Engineer: A surface that mixes greasy side chains with charged ones asks a binder to cover the former without stranding the latter. That is the problem on this HEPN domain-containing protein from Chitinophagaceae.

The target: MKDDERNYVEQWLEKAANDLLAARLILDHQPIILDISCFHCQQAVEKYLKTFLIFHKKDFPKTHNIDLLLKNCSTINDRFKEVDVKNLEDFAVRGRYPHDFLLPSVEEAEEFYQITLEIKELVIMEIKGRS

The starting minibinder: MELESMKDFLELLLNLDDPEVAIKILKNHIDNELEYIEDLVEEIEEDLDDDDDDDDEEKYKEEIEEIKESIKFIIKMIKVLFKIIKKEQ

Co-folded model of the target and the binder:
């Protein structure tokens, strides 16, 4: 992999990791803004999946649709079929529908965090892999 | 909207013991808001290329308001970023 391509992939991984960090900080320190925690989980999953596709040089549409990204990743690695992201995509855009927005519970936010870790592990294993 | 959650989030970041972590998270969140703005602009541009010829600016009002709100949040995050940097001096 060329140095420019490696740097691009690592920039995406860093952005995903920063979203994951924000989600964890909220869960640990201020579990009353759990909507922001789940937003960062959604952002992290989206970025990890896009990074996986970039690493494999597979095009993807500009989208927040995690199910579509996951399907595209599944064509390369069947283990992505085992991950259920549930309704994580509902948190893709802050403030989209304020009158219908429901605050997640701590249990739901922790579950989304664990789903994000599952996706992270699959992507990191592929990119950093056992050579 | 969701201003209460954003106020609490920004206050959390301002009071973190590790300002480098706060700066990373703020920069990342600003990037997320900028990407959201870009997506809304692209949606408007795709609709304007439609030959329906309505020219009714009323139909893009929601997208424009979301862009304005995202800009307001970016400005607030930048102000908090400067406060964190100033505390380190």
């Amino acid at each position: 992999m060329k140095d420019d391509e490696r740097n691009y992939v690592e920039q995406w991984l860093e952005k995903a990791a920063n979203d994951l960090l924000a989600a964890r900080l909220i869960l640990d320190h201020q579990p009353i803004i759990l909507d922001i925690s789940c937003f960062h989980c959604q952002q992290a999953v989206e970025k990890y999946l896009k990074t996986f596709l970039i690493f494999h040089k597979k095009d993807f549409p500009k989208t927040h649709n995690i199910d579509l990204l996951l399907k595209n990743c599944s064509t390369i690695n069947d283990r992505f079929k085992e991950v259920d992201v549930k309704n994580l995509e509902d948190f893709a855009v802050r403030g989209r529908y304020p009158h219908d927005f429901l605050l997640p519970s701590v249990e739901e936010a922790e579950e989304f965090y664990q789903i994000t870790l599952e996706i992270k592990e699959l992507v990191i294993m592929e990119i950093k892999g056992r050579s | 909207m969701e201003l209460e959650s954003m106020k609490d989030f920004l206050e959390l970041l301002l009071n973190l013991d590790d300002p480098e972590v706060a700066i990373k998270i703020l920069k990342n969140h600003i990037d997320n808001e900028l990407e959201y703005i870009e997506d809304l602009v692209e949606e408007i541009e795709e609709d304007l290329d439609d030959d329906d010829d309505d020219d009714d600016e009323e139909k893009y009002k929601e997208e424009i308001e979301e862009i304005k709100e995202s800009i307001k949040f970016i400005i607030k995050m930048i102000k908090v970023l400067f406060k964190i940097i100033k505390k380190e001096q």

Analyst: Every structure and binding effect here is computed rather than measured.

Engineer: Take S5->H. The serine, in binder helix 1, lies against target I33 and I36 and hydrogen-bonds to target D35.

Analyst: It outperforms the start in silico and becomes the running best. Histidine keeps those partners and reaches target L103, probably because its ring offers more packing surface while still hydrogen-bonding.

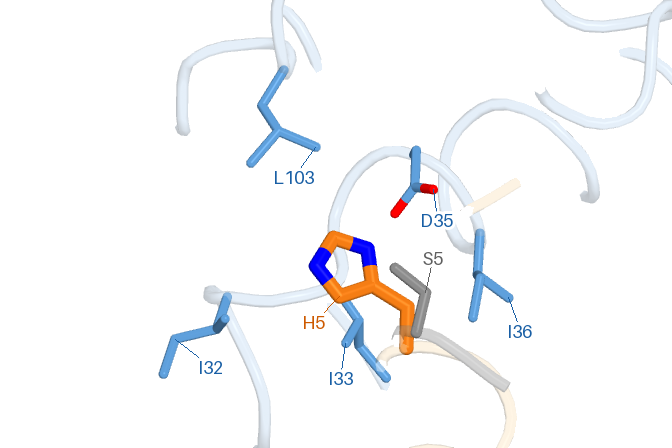
S5->H by target I33, D35, I36 and L103, with the old side chain gray, the new orange and the target blue. In every panel, a dashed line is a polar contact in that particular model; the text goes by what most predictions agree on, which may be fewer bonds.

Engineer: And K24->I + E42->P + E62->H? In helix 2, K24 grazes target N18 and E42 salt-bridges target K62; E62, in helix 3, has no steady partner.

Analyst: They are predicted to be tolerated, without gain, so none is kept. Isoleucine settles against target N18, histidine stays free and proline loses the bridge, which may be dispensable.

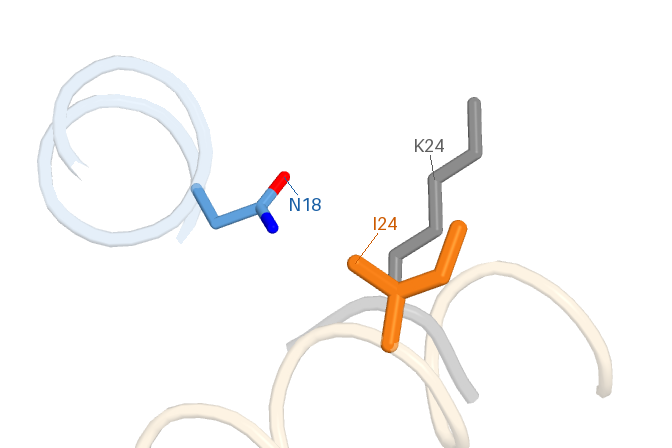
K24->I beside target N18.

Engineer: What about Y36->W + E62->W + E66->D? Y36, in helix 2, meets target R94, E62 is free, and E66, in helix 3, pairs with target R96.

Analyst: The prediction is level, and the running best stands. W36 retains target R94 and W62 finds target P98, while the shorter aspartate hardly reaches target R96. Gains and losses may cancel.

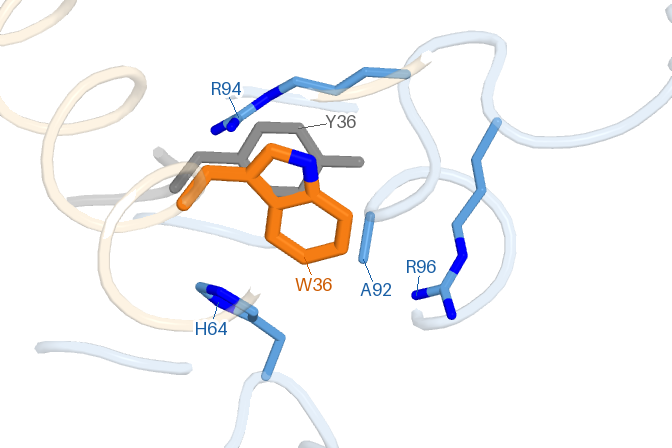
Y36->W among target H64, A92, R94 and R96.

Engineer: Consider V21->W + I25->A + Y36->D, all in helix 2. V21 touches target L21, I25 covers target L21, A22 and L25, and Y36 meets target R94.

Analyst: This mutant underperforms badly in silico. Tryptophan spreads over that nonpolar patch and aspartate hydrogen-bonds to target H64, but alanine loses contact. Shrinking position 25 is a plausible cause, though not isolated.

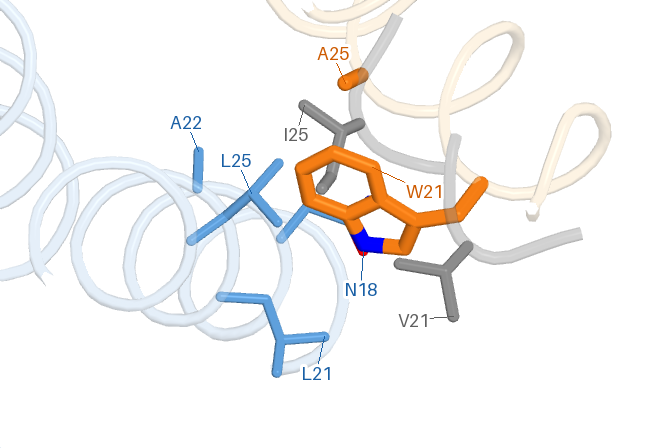
V21->W + I25->A by target N18, L21, A22 and L25.

Engineer: How about I25->L + N32->E + Y36->L? I25 and Y36 sit as before, and N32, between them, hydrogen-bonds to target D19 and K47.

Analyst: The set is predicted to be advantageous and is carried forward. Binder L25 lies on target N18, L21 and A22, while L36 only brushes target R94 and R96. E32 meets target Q43 and salt-bridges target K47, which may outweigh repulsion from target D19. No single mutation can take the credit.

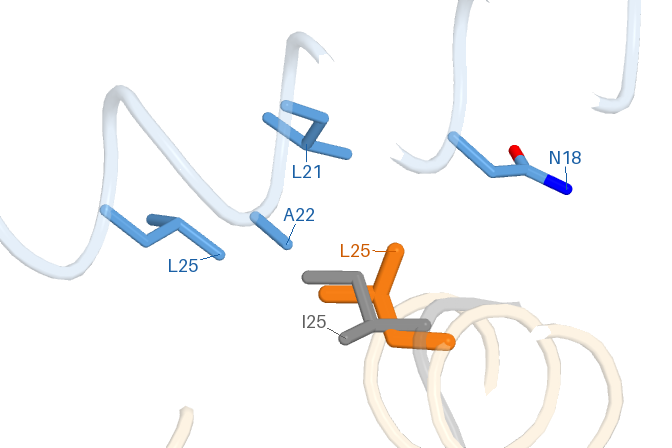
I25->L by target N18, L21, A22 and L25.

Engineer: Then E2->R + F9->D + N28->R? E2, in the opening loop, skims target D35. F9, in helix 1, rests on target A22, I26 and I36. N28, in helix 2, touches target N18 and hydrogen-bonds to target D19.

Analyst: They are predicted to be severely damaging, and no reliable binding mode emerges. Putting a charge where phenylalanine covered hydrocarbon is a likely cost, though either arginine may contribute.

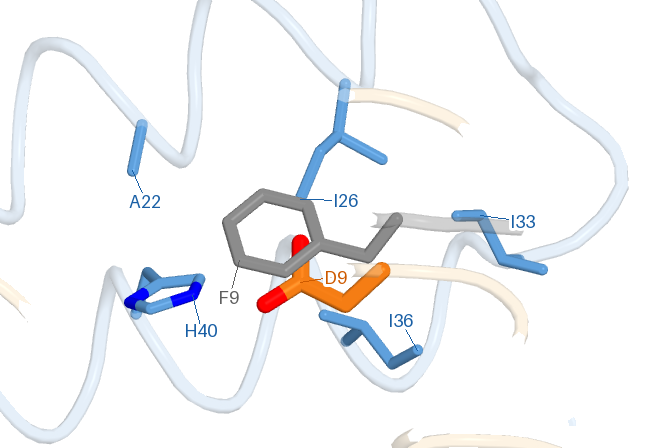
F9->D among target A22, I26, I33, I36 and H40.

Engineer: What of E42->D alone, at the bridge to target K62?

Analyst: In silico it makes no real difference and is not kept. Aspartate scarcely reaches the lysine, again suggesting that the bridge adds little.

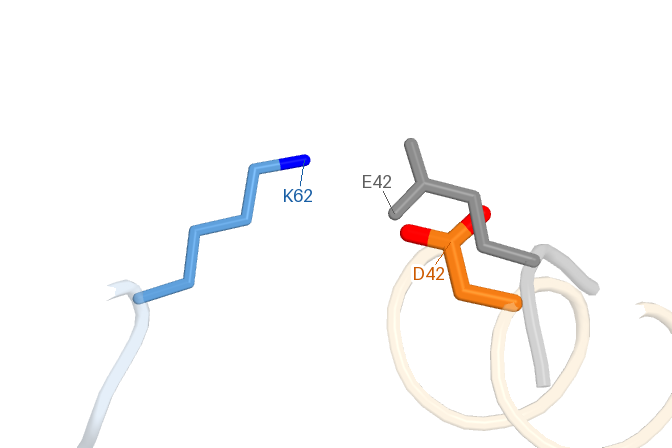
E42->D beside target K62.

Engineer: Take D8->E + L25->Y + N28->L. D8, in helix 1, touches target I33, binder L25 covers target N18, L21 and A22, and N28 bonds to target D19.

Analyst: It underperforms sharply in silico, leaving the binder's placement uncertain. Tyrosine may be too bulky, and leucine's side chain cannot supply asparagine's hydrogen bond.

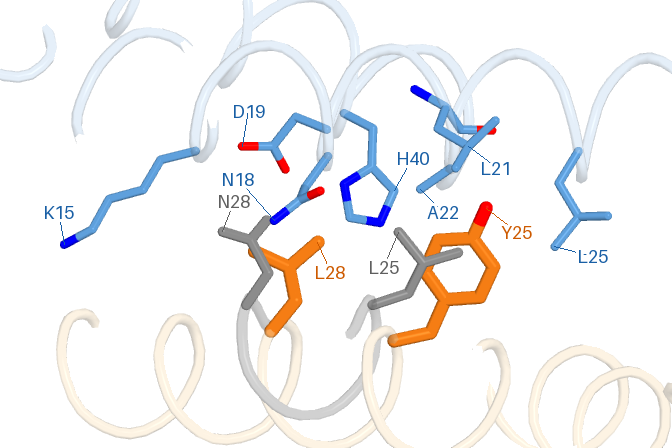
L25->Y + N28->L by target N18, D19, L21, A22 and L25.

Engineer: And L16->F + D39->Q + E65->I? L16, in a loop, touches target L25; D39, in helix 2, pairs with target K62; E65, in helix 3, is free.

Analyst: Tolerated is the prediction, with nothing adopted. Phenylalanine keeps target L25, isoleucine stays free, and glutamine trades the bridge for a hydrogen bond to target H64, perhaps an even exchange.

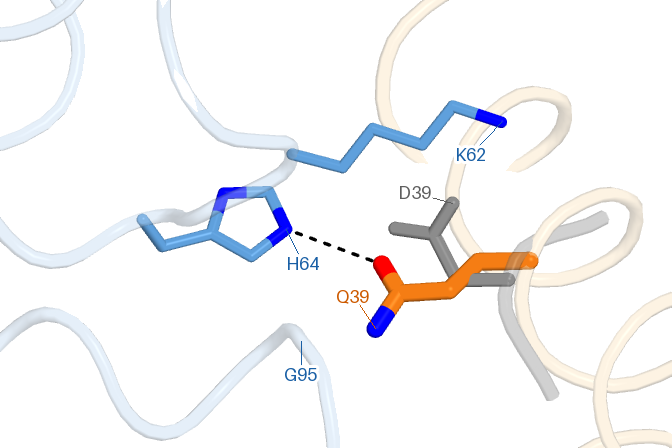
D39->Q near target K62, H64 and G95.

Engineer: How does M1->H + E2->N + L25->E fare? M1 lies on target I36 and F39, E2 skims target D35, and binder L25 covers its patch.

Analyst: Heavy damage is predicted. Histidine keeps target I36 and bonds to the backbone of target V93, and asparagine meets target F101. Glutamate retains leucine's neighbours, but probably pays for burying a charge among them.

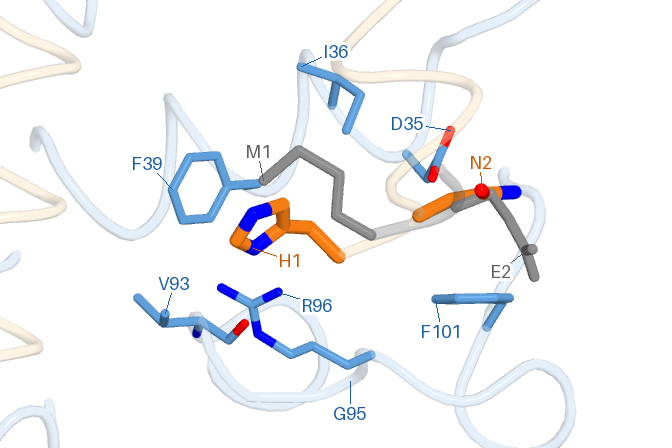
M1->H + E2->N near target D35, I36, F39, V93 and F101.

Engineer: And L25->K by itself, against target N18, L21 and A22?

Analyst: Lysine underperforms drastically in silico, with no dependable complex. This isolates position 25. Together with the alanine, tyrosine and glutamate mutants, it suggests the patch wants a medium-sized aliphatic side chain.

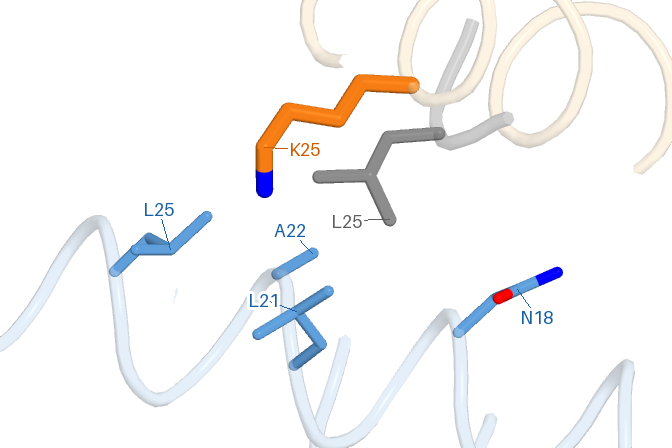
L25->K by target N18, L21, A22 and L25.

Engineer: Consider E2->D + D39->E + E66->Q. E2 and E66 graze target D35 and R96 respectively, and D39 pairs with target K62.

Analyst: The predicted effect is neutral, so the running best stays. D2 meets target F101, E39 bonds to target H64 and Q66 lies against target Y97. These polar positions seem able to switch partners cheaply.

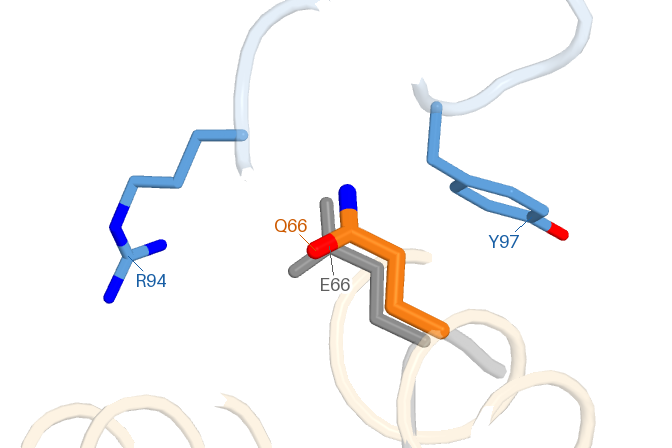
E66->Q near target R94 and Y97.

Engineer: What about D8->A + H29->W + I74->V? D8 touches target I33; H29, in helix 2, meets target F39 and H40; I74, in helix 3, has no steady target contact.

Analyst: This mutant outperforms the running best by a wide margin in silico and replaces it. Alanine keeps target I33, tryptophan rests on target H40 and valine stays clear. Removing a charge beside isoleucine could help, as could a broader ring, but their shares cannot be separated.

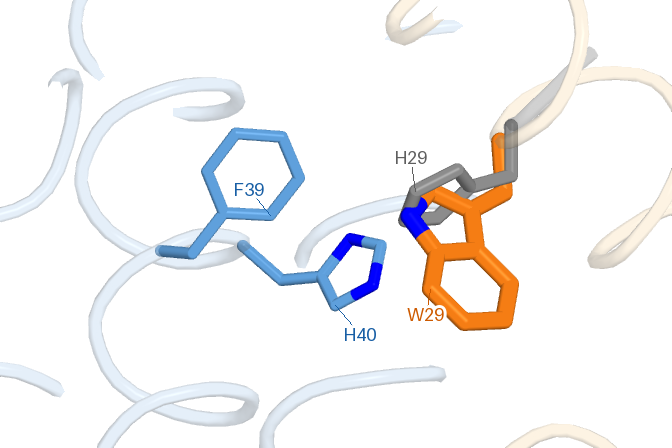
H29->W beside target F39 and H40.

Engineer: And E35->S, in helix 2, where glutamate just brushes target H64?

Analyst: It is predicted to be tolerated but is not kept. Serine loses a contact that was probably marginal.

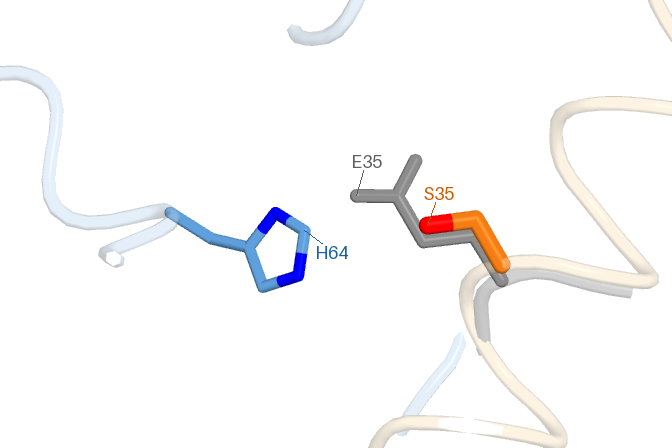
E35->S near target H64.

Engineer: Take L14->E + D52->L + E63->Y, in helix 1, a loop and helix 3. None has a steady target partner.

Analyst: In silico the mutant matches the running best, which stays. The replacements also miss the target, likely explaining the indifference.

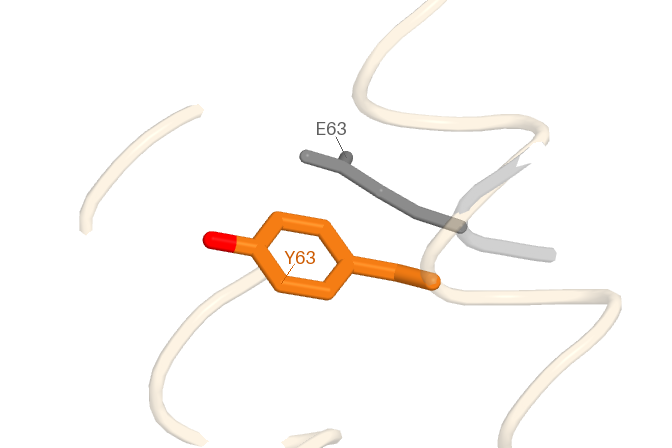
E63->Y, with no target residue close enough to draw.

Engineer: Then L3->V + E42->D + E66->R? L3, in helix 1, has no target partner, E42 pairs with target K62, and E66 grazes target R96.

Analyst: The combination is predicted to be very damaging. Valine stays clear, aspartate holds the bridge and arginine skims target R94. Binder E2 loses target D35 and F101, and binder L25 loses target A22. Since E42->D was tolerated earlier, suspicion falls on the others, perhaps arginine approaching the target's arginines.

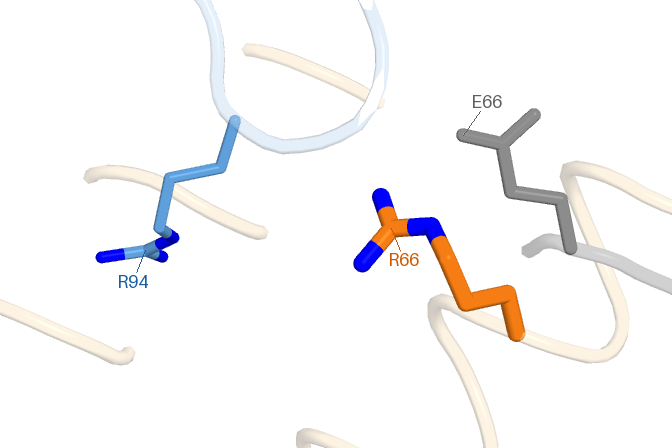
E66->R near target R94, with the old binder laid onto the new pose.

Engineer: What of M6->I, in helix 1, where methionine hardly touches target I36?

Analyst: It plainly underperforms in silico. Isoleucine makes the same faint contact and binder F9 gains target I33, so the contacts don't explain the loss.

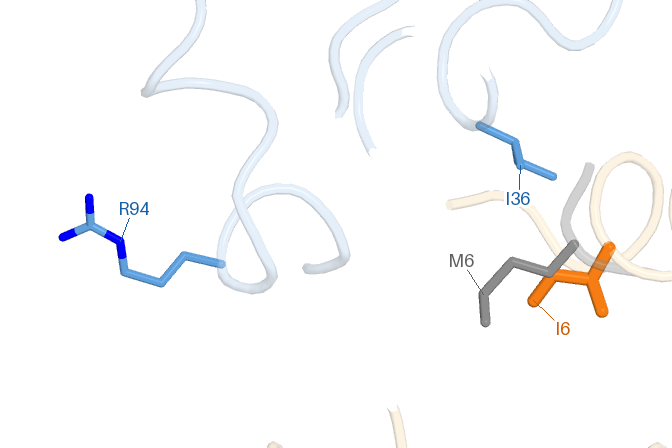
M6->I near target I36 and R94.

Engineer: And L13->K + L36->I + E42->R? L13, in helix 1, has no steady partner, L36 now rests on target F39, and E42 pairs with target K62.

Analyst: A large loss is predicted, making the set damaging. Lysine grazes target L25, isoleucine shifts to target V93, and arginine faces target K62. Binder M1 also loses target I36 and F39. Repulsion may cost more than a missing bridge, though it isn't isolated.

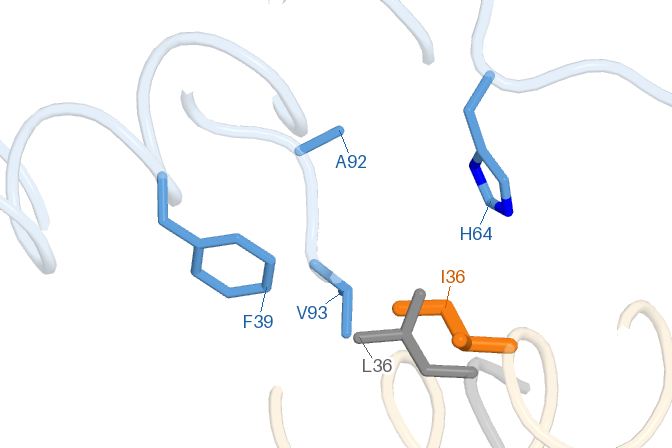
L36->I among target F39, H64, A92 and V93.

Engineer: Which design comes out best overall?

Analyst: The one carrying S5->H + D8->A + I25->L + H29->W + N32->E + Y36->L + I74->V. It far outperforms the start in silico, with a confidently predicted interface.

Its sequence: MELEHMKAFLELLLNLDDPEVAIKLLKNWIDEELELIEDLVEEIEEDLDDDDDDDDEEKYKEEIEEIKESIKFVIKMIKVLFKIIKKEQ

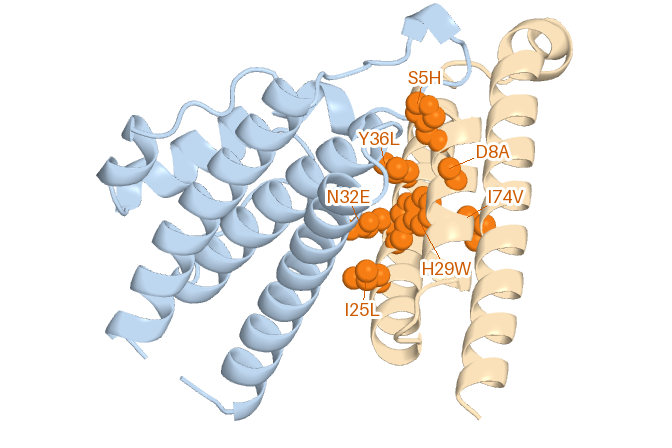
The final complex, with the target pale blue, the binder pale orange and side chains that differ from the start as orange spheres.

Engineer: So what does this target want?

Analyst: The predictions favor histidine at binder position 5, bonding to target D35 beside target I33 and I36, and leucine or isoleucine at 25, over target L21 and A22. With less certainty, since these changed only in groups, they favor nonpolar M1, A8, F9 and L36 on the greasy surface, W29 on target H40, N28 bonding to target D19, and E32 pairing with target K47. Binder positions 35, 39 and 42 look more forgiving. They disfavor lysine at 25 and isoleucine at 6, and probably also tiny, bulky or acidic residues at 25, a charge at 9, and arginine at 42 or 66 near the target's positive charges.